A minibinder against a Bacillaceae phosphoesterase

The binder covers an exposed strand edge on the target, a phosphoesterase from Bacillaceae, along with the loop leading into that strand and part of a nearby helix. The strand mixes leucines with acidic residues, and the loop carries glutamines and a proline. All structures and binding effects described here come from calculation rather than experiment.

Target sequence: MKLLIVSDSHGDRSLIKTLKNSYENDVDALIHCGDSELRAVDPVLKGFHIVKGNCDLDQQFPDELLLDVQGYKIYVTHGHLFQIKSSLQNIAYRAEEFGADFVFFGHSHILGVEKIAGTLFLNPGSILLPRGGNEQTYAIIEQKEDICTVRFFNDQQEEVKSLRREFQRISKEK

Starting binder, 72 residues: METFEESLKLAIEKGTPEEVLDVLRFIEEIVQKGNILLIKNRYEAKNGDEFEFMAYYSEKEGDHMFSVTKIR

In the starting design, the binder's first strand and the loop just before it pair with the target through backbone hydrogen bonds, from target Asp68 at one end to Asp63 and Gln59 at the other. The binder's second helix rests against target Ala40 and Gln60. Each trial edits the baseline, meaning the best design so far.

Trial 1 makes the edits N35L/L37K/K40A. Binder Asn35, in the loop, shares a backbone hydrogen bond with target Asp68. On the first strand, Leu37 pairs with target Leu66 and packs against Leu66, Leu67, Asp68 and Lys73, while binder Lys40 pairs with target Asp63 and Glu64, lying against Glu64 and near the like-charged Arg94. The variant is predicted to bind far worse and is dropped. It has no reliable docked position, so its contacts cannot be read. Putting a charge in place of a well-packed leucine is a plausible cause, but the three edits cannot be separated.

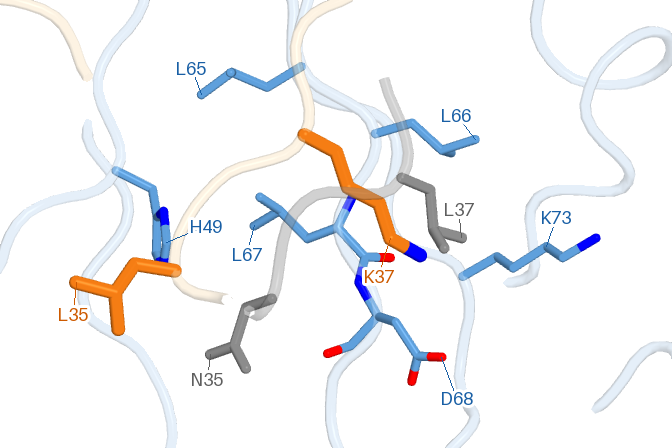
L37K and N35L overlaid on the baseline pose near target His49, Leu66, Asp68 and Lys73, with old side chains gray, new ones orange and target residues blue. These views use one predicted model apiece and draw its polar contacts as dashes; the description keeps to bonds found in a majority of the models.

Trial 2 is L37N alone, replacing the binder leucine that lies against target Leu66, Leu67, Asp68 and Lys73. The calculation strongly disfavors it, and the baseline stands. Again the binder finds no dependable placement. Asparagine can make the same backbone bonds as leucine, which suggests that the pairing needs a nonpolar side chain here to support it. An amide would cover the patch poorly and is costly to take out of water.

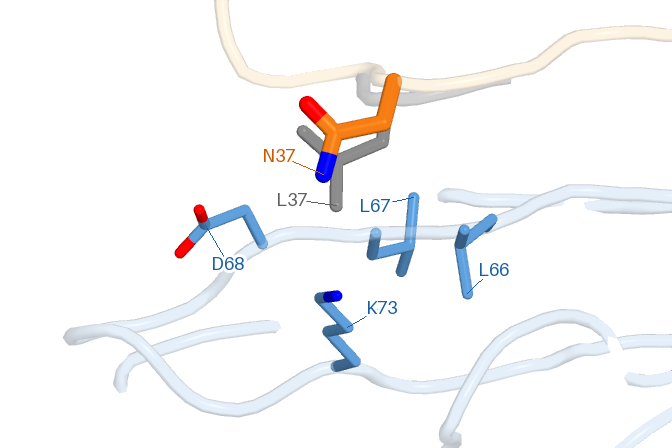
L37N beside target Leu66, Leu67, Asp68 and Lys73.

Trial 3, F26Y, adds a hydroxyl to the ring on the binder's second helix that touches target Ala40 and Gln60. This design is predicted to bind better and becomes the baseline. Tyr26 touches the same residues and gains no identified hydrogen bond, so the contacts do not explain the improvement. A ring with a polar tip may simply suit this partly polar surface.

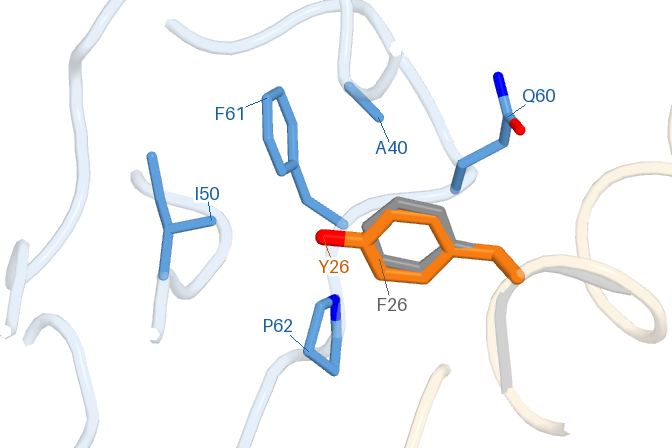
F26Y with target Ala40, Ile50, Gln60, Phe61 and Pro62.

Trial 4 combines V23H/N35L/I39L. Binder Val23, on the second helix, only grazes target Gln59 and Gln60. Asn35 makes its backbone bond to target Asp68, and Ile39, on the first strand, sits against target Pro62 and Leu65. Predicted binding is much worse, and none of these edits is kept. The model cannot settle on a bound arrangement. Isoleucine favors strands more than leucine does and may fit this spot more closely, but the bulkier histidine or N35L, also present in trial 1, could be responsible.

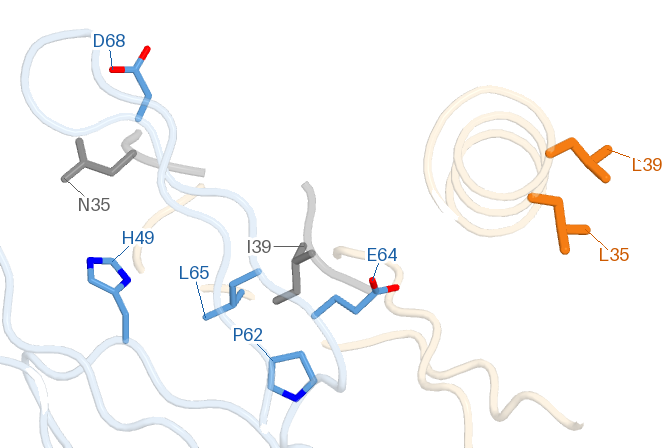
N35L and I39L overlaid on the baseline pose near target His49, Pro62, Leu65 and Asp68.

Trial 5, K60E, reverses the charge of a binder loop residue with no lasting target contact. The calculation shows no real preference, so Lys60 stays. The glutamate also makes no steady contact, which probably explains the indifference.

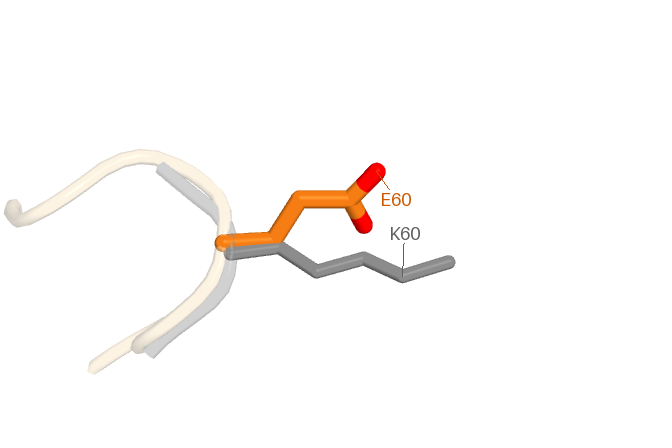
K60E, with no target residue near enough to draw.

Trial 6 is E44K, on the binder's first strand, where the glutamate's backbone bonds to target Gln59. The calculation favors the edit, and it joins the baseline. Lys44 keeps that bond and adds no salt bridge. A positive charge could suit the acidic residues along this face, but the contacts offer no direct support for that idea.

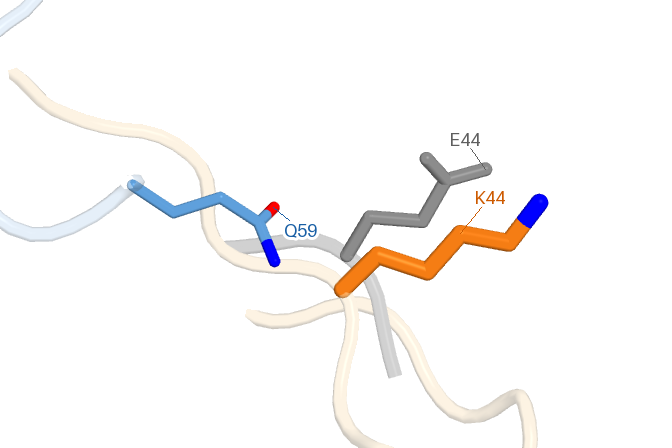
E44K next to target Gln59.

Trial 7 makes the edits T16V/I30L/L38Y. Binder Thr16, in a loop, and Ile30, on the second helix, have no regular contact with the target. Leu38, on the first strand, pairs with target Leu66 and packs against Leu66 and Phe98. The combination is predicted to bind better, and all three edits are carried forward. Tyr38 preserves the leucine's contacts and adds a hydrogen bond to target Arg94, while Val16 and Leu30 make no steady contact. Tyrosine is a chemically sensible match, with a ring for the hydrophobic patch and a hydroxyl for the arginine, but the gain belongs to the group.

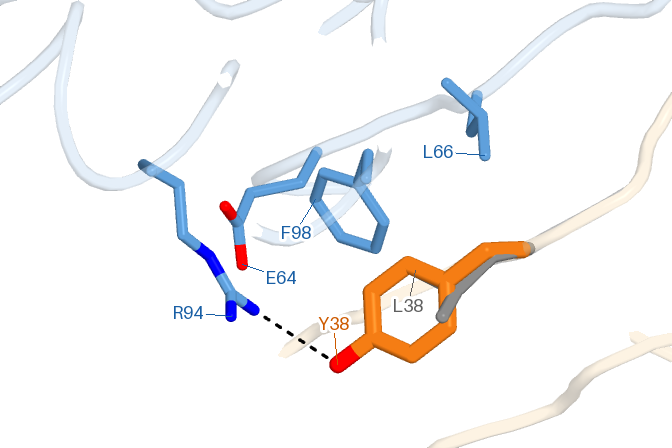
L38Y among target Glu64, Leu66, Arg94 and Phe98.

Trial 8 is N35E/K44E/E50V. Binder Asn35 and Lys44 bond through their backbones to target Asp68 and Gln59, respectively, and Glu50, on the binder's second strand, has no consistent target partner. Predicted binding is about the same, and the baseline is retained. Both backbone bonds survive, Glu35 gains a hydrogen bond to target His49, and Val50 stays out of the interface. The edits could each be neutral or could offset one another.

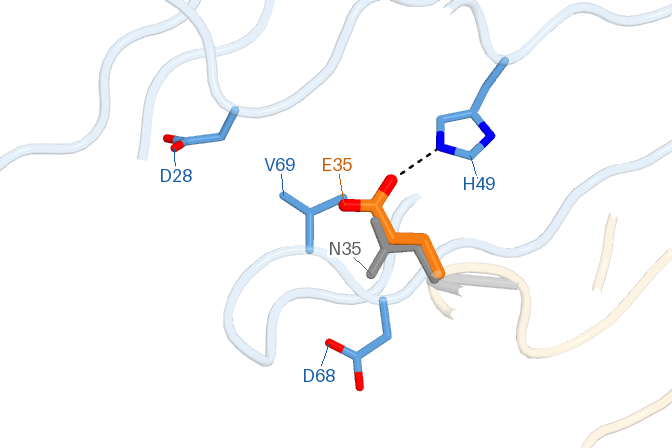
N35E near target Asp28, His49, Asp68 and Val69.

Trial 9, Y56E, exchanges a ring for an acid at a position on the binder's second strand that does not engage the target. The variant is neither favored nor disfavored, and Tyr56 remains. Glu56 finds no target partner either, so the interface probably feels little of the change.

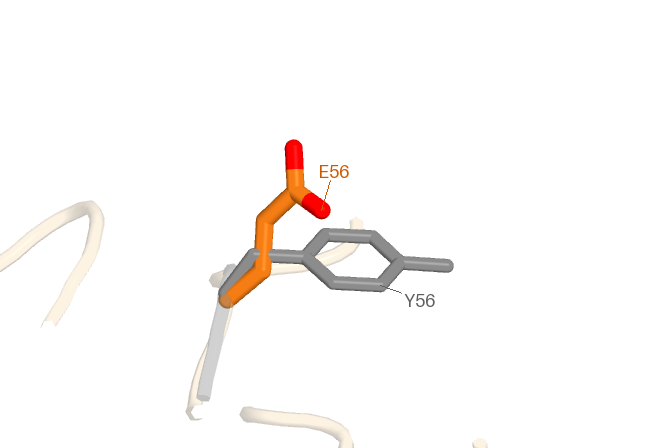
Y56E, with no target residue within drawing range.

Trial 10 takes E50V by itself, at the second-strand binder position that lacks a steady contact. It leaves predicted binding essentially unchanged and is not adopted. Val50 does not engage the target. Elsewhere, binder Leu30 now touches target Pro62, apparently too small an adjustment to matter.

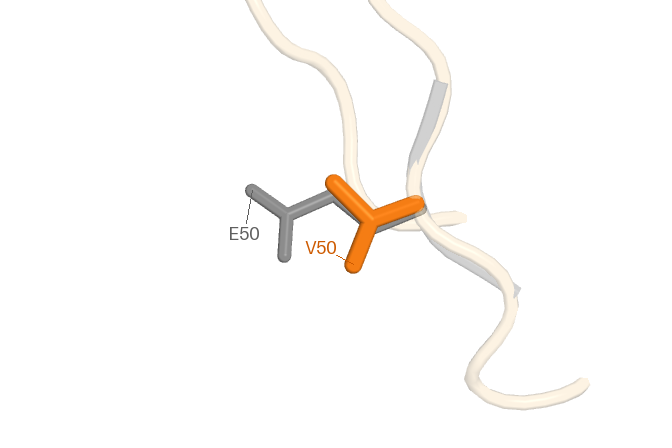
E50V, with no target residue close enough to show.

Trial 11 isolates N35E, at the binder loop residue whose backbone pairs with target Asp68. The calculation rates it level with the baseline, which keeps Asn35. Glu35 holds the backbone bond and again reaches target His49. An exposed hydrogen bond may earn little because water already satisfies both partners, and nearby target acids could offset any gain.

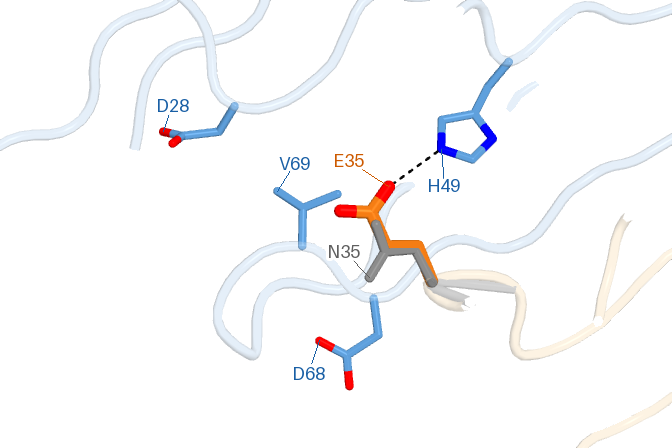
N35E with target His49 and Asp68, and neighboring Asp28 and Val69.

Trial 12 combines Y26S/N35S/Y38R. In the baseline, binder Tyr26 rests on target Gln60 and Asn35 pairs with target Asp68. Tyr38 pairs with target Leu66, packs against Leu66 and Phe98, and bonds to Arg94. This variant is predicted to bind worse and is set aside. Ser26 loses the helix's contact with Gln60, while Ser35 keeps the backbone bond. Arg38 retains the pairing and packing but loses the bond to target Arg94 and brings a like charge toward it. Lost packing at binder position 26 and repulsion at position 38 are both plausible causes, though neither is isolated.

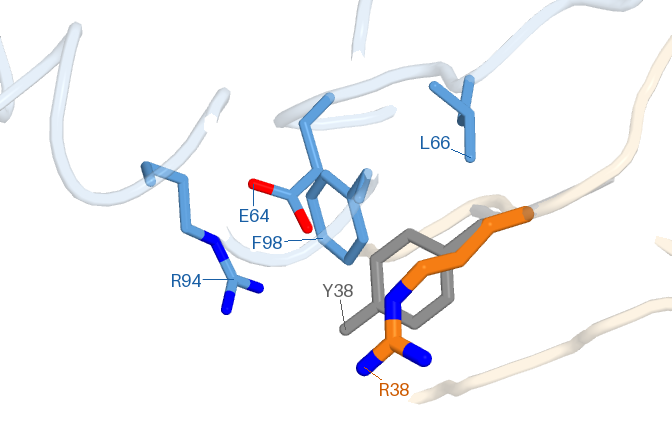
Y38R with target Glu64, Leu66, Arg94 and Phe98.

Trial 13, K44E, restores the starting residue where the binder backbone bonds to target Gln59. There is no appreciable change in predicted binding, and Lys44 stays. Glu44 makes the same backbone bond. Together with trial 8, this tempers trial 6: the lysine's advantage does not recur in this background, so it may depend on context or partly reflect variation in the calculation.

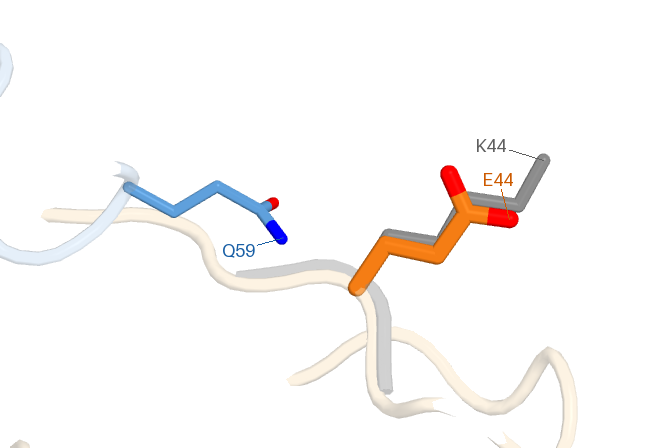
K44E beside target Gln59.

Trial 14, Y38L, removes the binder tyrosine that lies against target Leu66 and Phe98 and bonds to Arg94. It is predicted to bind about as well as the baseline, which keeps Tyr38. Leu38 loses the Arg94 bond but holds the pairing and packing. Binder Leu30 also picks up a contact with target Pro62, and binder Ile36 with target His49. The arginine bond therefore looks dispensable, although those new contacts may compensate, and the gain in trial 7 cannot be assigned to tyrosine alone.

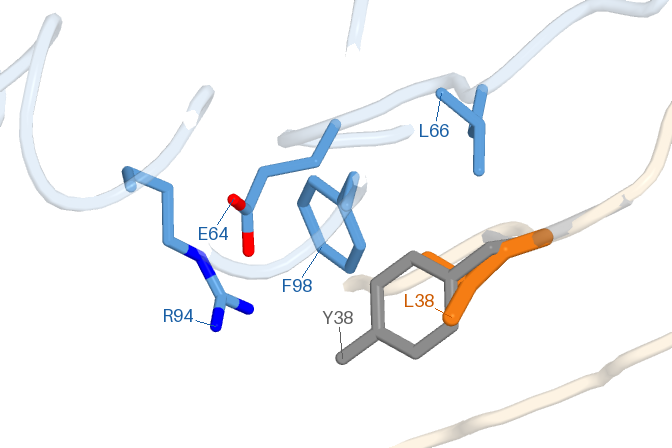
Y38L facing target Glu64, Leu66, Arg94 and Phe98.

Trial 15 is M54V, at a residue on the binder's second strand with no persistent target contact. The calculation treats the two designs as equivalent, so Met54 is kept. Val54 likewise stays clear of the target, the likely reason it has so little effect.

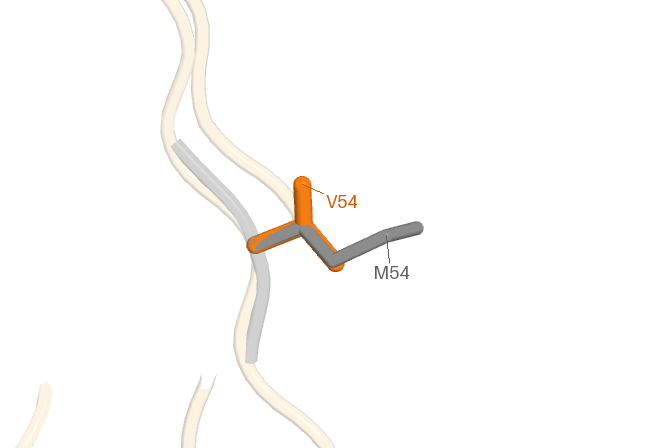
M54V, with no target residue near enough to appear.

The best design overall is the one from trial 7, carrying T16V/F26Y/I30L/L38Y/E44K. It is predicted to bind far better than the starting design, and its interface is modelled with confidence.

Final binder: METFEESLKLAIEKGVPEEVLDVLRYIEELVQKGNILYIKNRYKAKNGDEFEFMAYYSEKEGDHMFSVTKIR

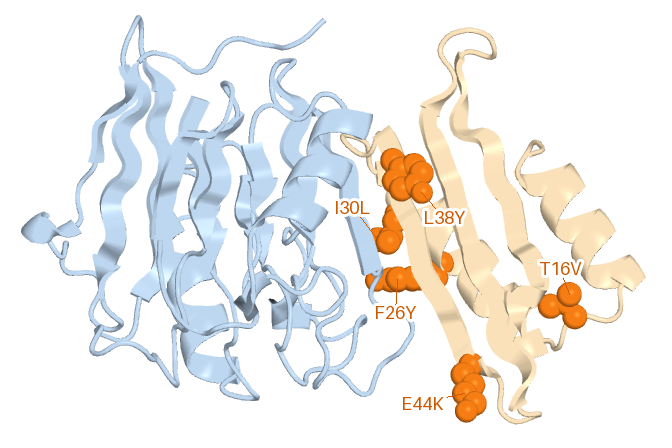
The final complex, with the target pale blue, the binder pale orange and the side chains that differ from the start as orange spheres.

The predictions favor a binder that pairs with the target's strand edge and supports that pairing with nonpolar side chains. Binder positions 35, 37, 38, 40, 42 and 44 supply the backbone bonds. Leucine at position 37 is the clearest side-chain preference, covering target Leu66, Leu67, Asp68 and Lys73. Position 38 accepts leucine or tyrosine against target Leu66 and Phe98, and position 26 favors an aromatic ring against target Gln60, preferably tyrosine.

Binder Ile39, on target Pro62 and Leu65, and Lys40, on target Glu64, are prudent to keep, though each was changed only alongside other edits. In the final model, binder Asn41 bonds to target Lys52 and the backbone of Gln59 and Phe61, Arg42 forms a salt bridge with target Asp63, and Tyr43 rests on target Gln59. These three positions were never varied.

The calculation argues most directly against a polar or charged residue at binder position 37. Leucine at 35, histidine at 23, serine at 26 and arginine at 38 call for caution, having appeared only in disfavored combinations. Position 35 tolerates asparagine or glutamate, lysine at 44 helps only inconsistently, and the edits tried at positions 50, 54, 56 and 60 leave predicted binding about where it was.